# Nanobody variants against a Clostridium DUF1540 protein

The target is a DUF1540 domain-containing protein from Clostridium.

Target sequence: MALGLMNVEKQNVQVSLANNNMTGLMCSVTSCAFNKENKCCNNSICVGGKLASQSSNTYCSSFQEAKFLVSLNENGKNSVYIECEAENCIHNKDGECSAENIIISSENINEYNDTMCGSFEVSIIK

Starting nanobody, numbered sequentially: QVQLVETGGGLVQPGGSLRLSCTASGFIFNFAFMNWVRQAPGKGLEWLSRISPYGHKIKYADSVKGRFTISRDNAKNTLYLQMNSLQPDDTAVYFCARSTFYGEDNVEEFDSWGQGTQVTVSS

Modelled complex:
Amino acid sequence: MALGLMNVEKQNVQVSLANNNMTGLMCSVTSCAFNKENKCCNNSICVGGKLASQSSNTYCSSFQEAKFLVSLNENGKNSVYIECEAENCIHNKDGECSAENIIISSENINEYNDTMCGSFEVSIIK
Amino acid sequence: QVQLVETGGGLVQPGGSLRLSCTASGFIFNFAFMNWVRQAPGKGLEWLSRISPYGHKIKYADSVKGRFTISRDNAKNTLYLQMNSLQPDDTAVYFCARSTFYGEDNVEEFDSWGQGTQVTVSS
């Protein structure tokens, strides 16, 4: 029964069918439970750093330390939906990332405080 | 094993307010777009609102814009709908639903539903 009902109900999601931006993601943070071969297993992530003025002020809010997570059944994704709090980034359009590709990186394998958006680009600071 | 459980429905007078909750389990809540959908007696399903996984992008159907507010608390795995200025034509069963965005084909499907909670607006 659910399959037939679900098909009909999809026809009623017209407003929500507007295209969402998808962004290519390369993630070098191998300490994250969702990292598989430098790709993210999540369909979406959030970049934090509302007042960021440089990459090191940003971070991946979706980071999860691998020692707390059981094995993943998902493959790494080529592109993901990215919400972004960094209002100063030129790629941030109304809380979404508009870049075609971004890089999430860290200098050390640590907690989420070491993650950053390597593709952050500041606009004119106000 | 995905479960969505709506609560907070009931009888309310016209002009009144009601807050619905939806508790989620069996999946990672902050990976999902969440939605509210209602079905009035004898009618089809009406999509009301969608909220992005971290809450930064929110959309409303024109019929509820300005009166209803969607929100989520990812720490509690809970989705909310604050309904103000309720009128008799808001009477319906209200469902919380998870939707999944399937990458490049831009297909958004409702793959999990709660059982619904009845909201009745009448004198």

All structures and binding outcomes here are computational predictions, and none has been measured.

Round 1. Gly55→Asn + Phe110→Val ranks about level with the starting nanobody, which remains the template, the best design so far. In the template, the CDR2 Gly55 backbone hydrogen-bonds to target Glu83, and CDR3 Phe110 rests against target Val13. The variant cannot be placed reliably, so its contacts offer no explanation.

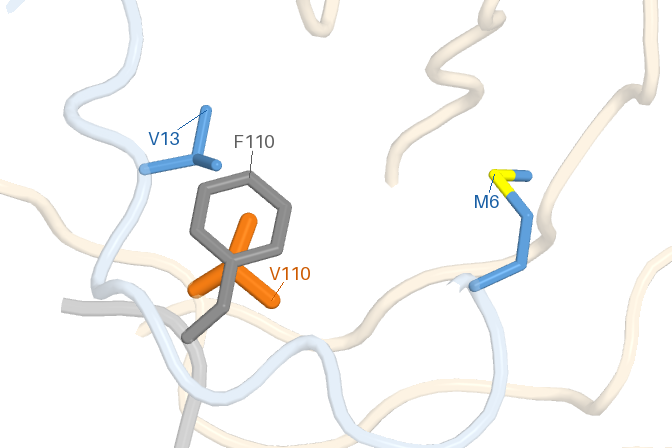
Phe110→Val beside target Met6 and Val13, with the old side chain gray, the new one orange and target residues blue. Each close-up shows one of several predicted models, with close polar atoms joined by dashes; the description keeps to bonds found in a majority of the models.

Round 2. Phe31→Ile + Ser52→Arg is predicted to weaken binding. In the template, CDR1 Phe31 lies against target Phe34 and Asn42, while CDR2 Ser52 hydrogen-bonds to target Glu83. The variant has no dependable pose, and this round cannot separate the two mutations.

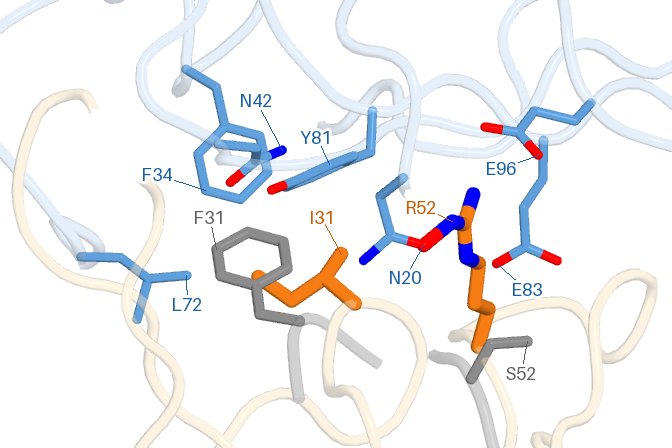
Phe31→Ile + Ser52→Arg with target Phe34, Asn42, Tyr81 and Glu83.

Round 3. Glu108→Gln + Glu109→Gln leaves predicted affinity essentially unchanged. In CDR3, residue 108 goes from packing against target Leu17 to grazing it, and residue 109 has no stable contact in either form. Neither negative charge appears essential.

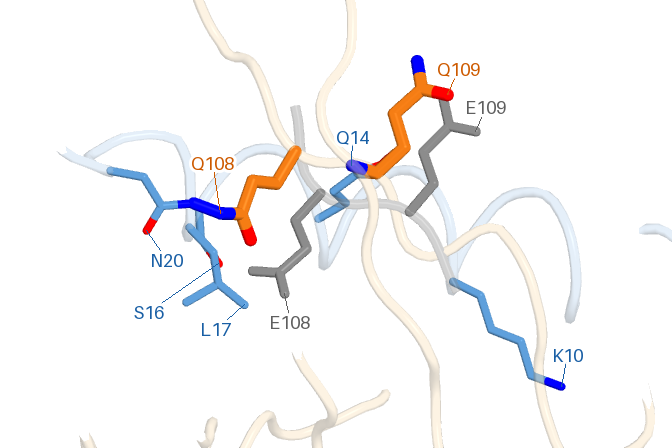
Glu108→Gln + Glu109→Gln near target Gln14, Leu17 and Asn20.

Round 4. Lys57→His + Gly103→Ile ranks alongside the template and is not kept. CDR2 His57 preserves lysine's hydrogen bond to the target Asp94 backbone and its contact with target Glu96. The pose shifts and CDR3 Ile103 reaches target Met22, but the added hydrophobic contact brings no evident net benefit.

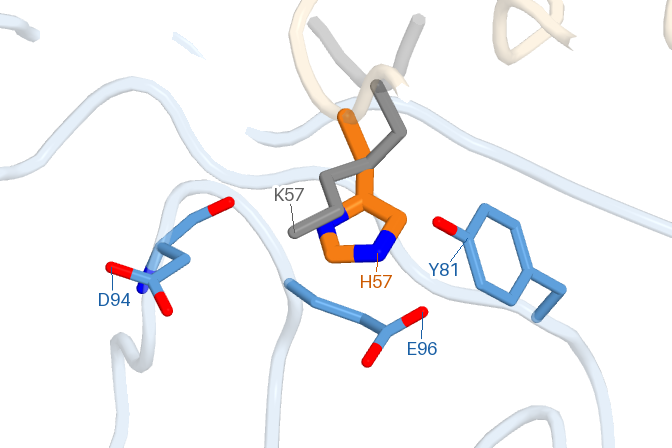
Lys57→His with target Tyr81, Asp94 and Glu96.

Round 5. Ser52→Arg alone ranks worse, so it could account for round 2. Arginine might seem a natural partner for target Glu83, yet no reliable pose emerges. The position probably has room for serine's small hydrogen-bonding side chain and little more.

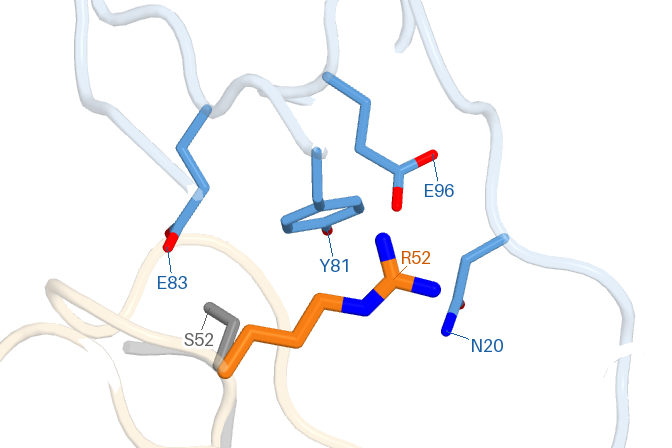
Ser52→Arg laid onto the template's pose, with target Asn20, Tyr81, Glu83 and Glu96.

Round 6. With Ala32→Phe + Phe101→Pro, predicted affinity is higher, and the variant becomes the template. CDR3 Phe101 contacts target Asn20 and Met22, whereas proline sits against target Met22, Asn43 and Tyr81. CDR1 Phe32 only brushes target Asn43, where alanine has no stable contact. Proline's compact ring may fit this surface better, although neither mutation is tested alone.

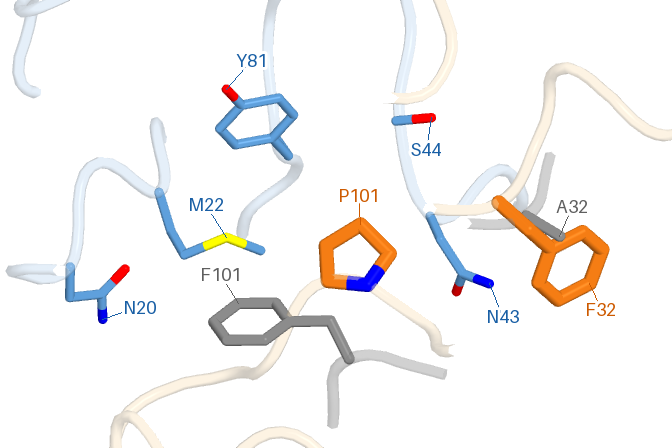
Ala32→Phe + Phe101→Pro among target Asn20, Met22, Asn43 and Tyr81.

Round 7. Thr100→Asp + Pro101→Phe ranks worse than the new template. Both CDR3 positions lose contact with target Asn43, although Phe101 still meets target Met22 and Tyr81. Poorer packing around that asparagine is a plausible cause, and either mutation could contribute.

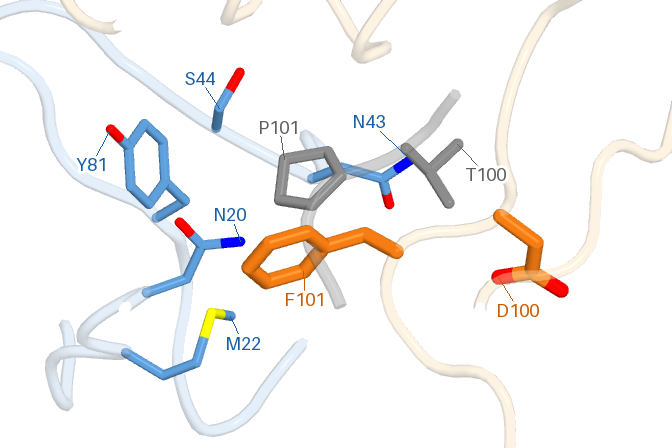
Thr100→Asp + Pro101→Phe with target Met22, Asn43 and Tyr81.

Round 8. Pro53→Gln is predicted to weaken binding greatly. CDR2 Pro53 lies against target Tyr81, and the glutamine variant cannot be positioned with confidence. Proline likely both offers a nonpolar face to the aromatic ring and holds the loop in shape, which a flexible polar residue would do poorly.

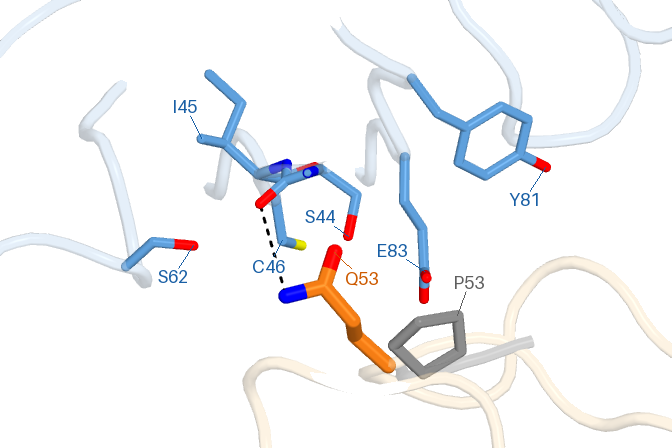
Pro53→Gln near target Ser44, Tyr81 and Glu83.

Round 9. Phe31→Leu + Lys57→Glu makes little difference to the ranking, and the template stands. Leu31 keeps the contacts with target Phe34 and Asn42 and the backbone hydrogen bond to target Ser44. Glu57 gives up a salt bridge to target Asp94 and sits near the like-charged target Glu96. The contacts do not explain why this is tolerated.

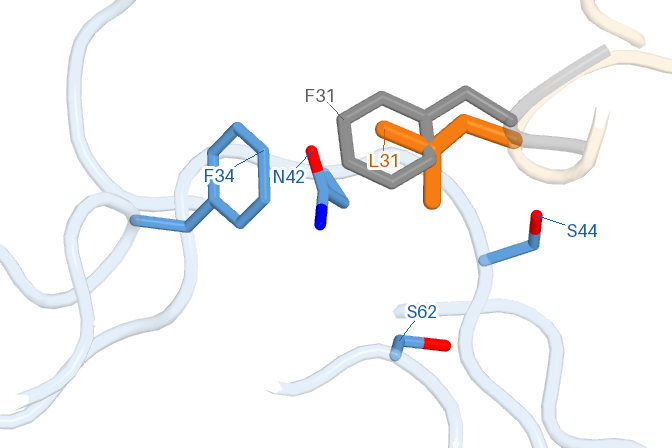
Phe31→Leu beside target Phe34, Asn42 and Ser44.

Round 10. Predicted affinity holds steady with Glu109→Thr, which is not adopted. In this template Glu109 hydrogen-bonds to target Gln14, while the shorter threonine only skims that region. Hydrogen bonds appear elsewhere, including from the binder's Pro101 backbone to target Asn20, and may offset the loss.

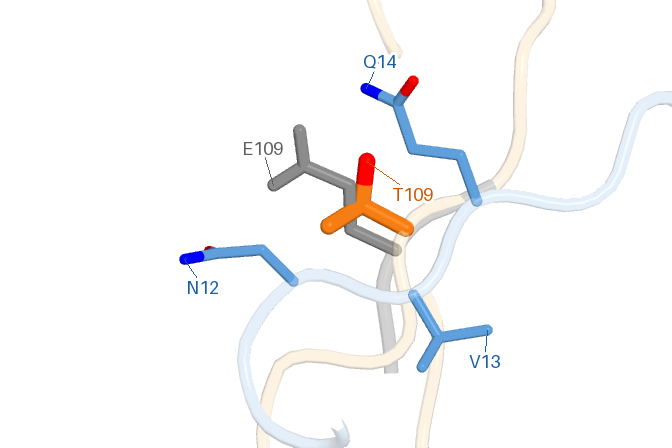
Glu109→Thr with target Asn12, Val13 and Gln14.

Round 11. Phe31→Asn ranks far better and is carried forward. Asn31 gives up phenylalanine's contact with target Phe34 but hydrogen-bonds to target Asn42 and the target Asn43 backbone. The backbone bond to target Ser44 passes from binder residue 31 to Asn30. A small amide that can donate and accept hydrogen bonds appears to suit this polar loop better than a hydrophobic group.

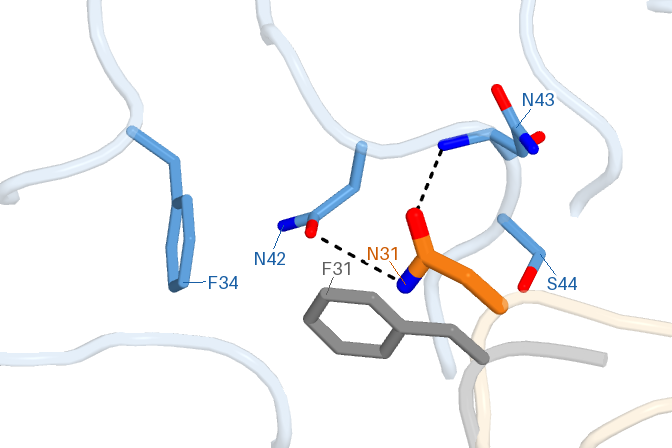
Phe31→Asn with target Phe34, Asn42, Asn43 and Ser44.

Round 12. Predicted affinity is lower for Arg50→Ser + Glu108→Leu. CDR2 Arg50 touches target Leu17 and hydrogen-bonds to target Asn20, and serine does neither. Leu108 retains contact with target Leu17 and adds a main-chain bond to target Val15, but binder residues 57, 101 and 102 lose interactions. Losing arginine's reach may be responsible, though it is not tested separately.

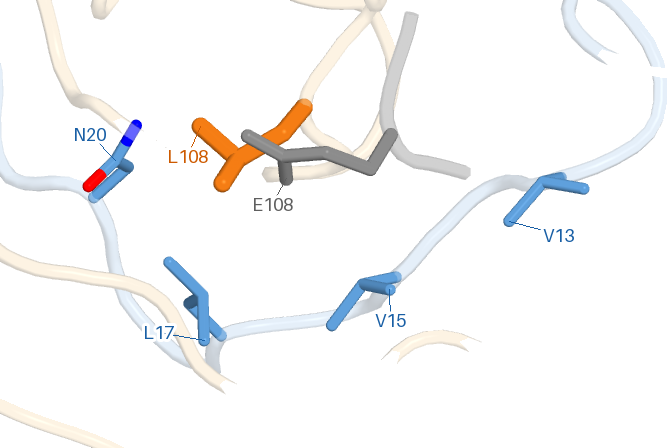
Glu108→Leu near target Val13, Val15, Leu17 and Asn20.

Round 13. Asn31→Gly + Pro101→Phe ranks worse. Glycine loses the hydrogen bonds to target Asn42 and Asn43, although binder Asn30 picks up the former. Phe101 keeps proline's packing partners but lacks its backbone bond to target Asn20. Either loss could underlie the result.

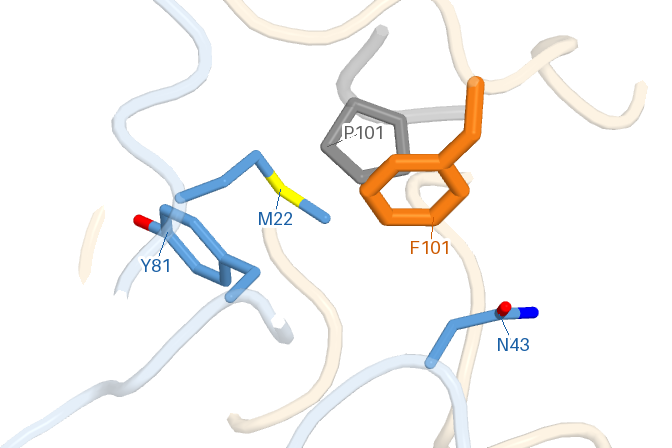
Pro101→Phe with target Met22, Asn43 and Tyr81, the template laid onto the variant's pose.

Round 14. His56→Ser + Asp105→Pro is predicted to strengthen binding and becomes the template. CDR2 Ser56 keeps histidine's hydrogen bonds to target Glu83, leaves target Glu85 and adds a bond to the target Gly95 backbone. CDR3 Pro105 rests on target Leu17, whereas aspartate only grazes target Asn19. The pose shifts, and binder Leu45, Glu108 and Phe110 lose contacts with target Val13 or Leu17. The gain may come from the new bond, the nonpolar proline contact or both.

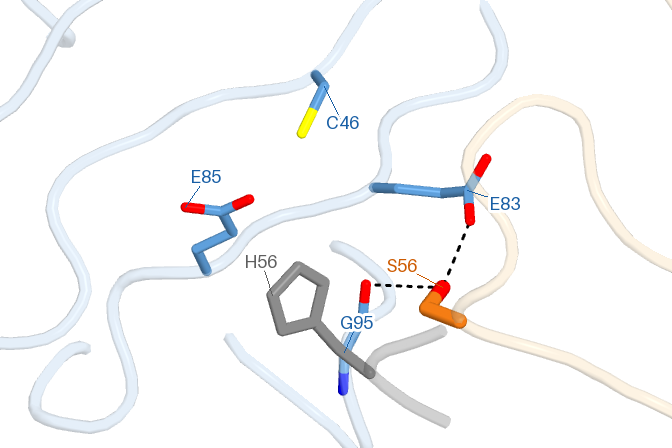
His56→Ser among target Cys46, Glu83, Glu85 and Gly95.

Round 15. Tyr102→Asp lowers predicted affinity. CDR3 Tyr102 lies against target Met22 and Asn43 and hydrogen-bonds to the target Ser79 backbone. Aspartate keeps only the methionine contact, and binder Asn31 loses a backbone bond to target Asn43. The short, charged side chain probably cannot span this site.

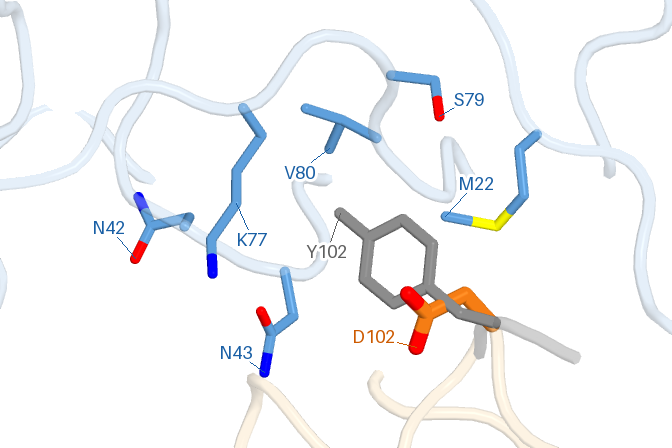
Tyr102→Asp with target Met22, Asn43 and Ser79.

Round 16. Tyr102→Gly + Pro105→Asp ranks far worse. Glycine replaces tyrosine's interactions with glancing contacts to target Asn20 and Met22, and Asp105 leaves target Leu17. In the shifted pose binder Glu108 regains that leucine, but binder Asn31 and Pro101 lose backbone hydrogen bonds. Removing both rings plausibly loosens CDR3, with each mutation's share unresolved.

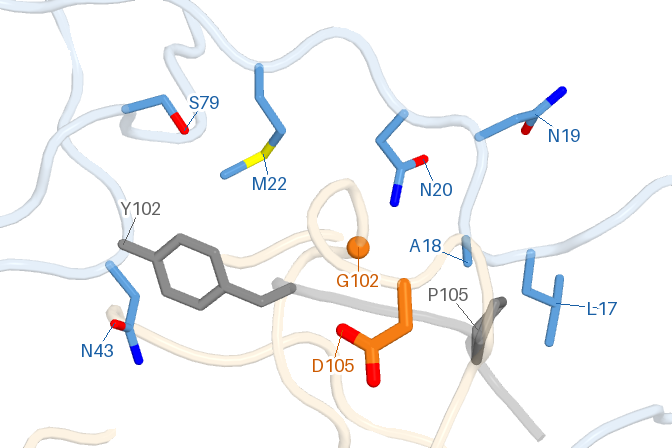
Tyr102→Gly + Pro105→Asp near target Leu17, Asn20, Met22, Asn43 and Ser79.

The best design is the round 14 variant, which carries Phe31→Asn + Ala32→Phe + His56→Ser + Phe101→Pro + Asp105→Pro. It ranks far better than the starting nanobody, and its interface is predicted with confidence.

Final sequence: QVQLVETGGGLVQPGGSLRLSCTASGFIFNNFFMNWVRQAPGKGLEWLSRISPYGSKIKYADSVKGRFTISRDNAKNTLYLQMNSLQPDDTAVYFCARSTPYGEPNVEEFDSWGQGTQVTVSS

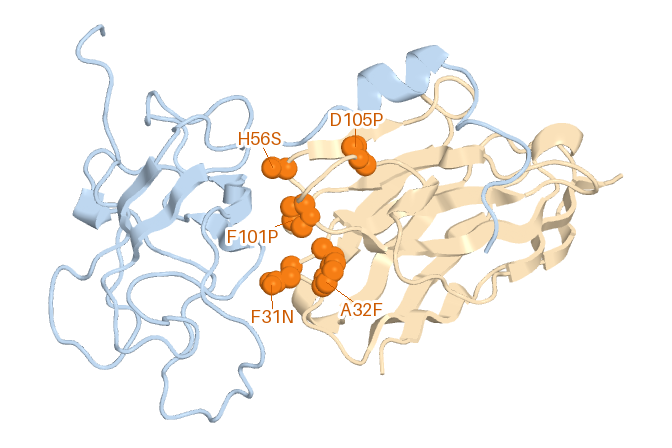
The final complex, with the target pale blue, the binder pale orange and side chains that differ from the start as orange spheres.

The predictions favor a binder that engages this target with all three CDRs. In CDR1, they favor a hydrogen-bonding asparagine over a hydrophobic residue at position 31, facing target Asn42 and Asn43. In CDR2, they favor a small Ser52 and a rigid Pro53 against the target strand bearing Tyr81 and Glu83. Binder residues 54 to 56 also hydrogen-bond to that glutamate, and Tyr54, which is never varied, covers target residues 44 to 46. In CDR3, they favor Tyr102, which combines aromatic packing with a bond to the target Ser79 backbone.

Binder Arg50, Phe32, Ser56, Pro101 and Pro105 belong to the better-ranked variants, but their support comes only from paired mutations. Charge changes at binder positions 57, 108 and 109 can be tolerated without a predicted gain. The substitutions most clearly disfavored are arginine at 52, glutamine at 53 and aspartate at 102, along with the joint loss of Tyr102 and Pro105.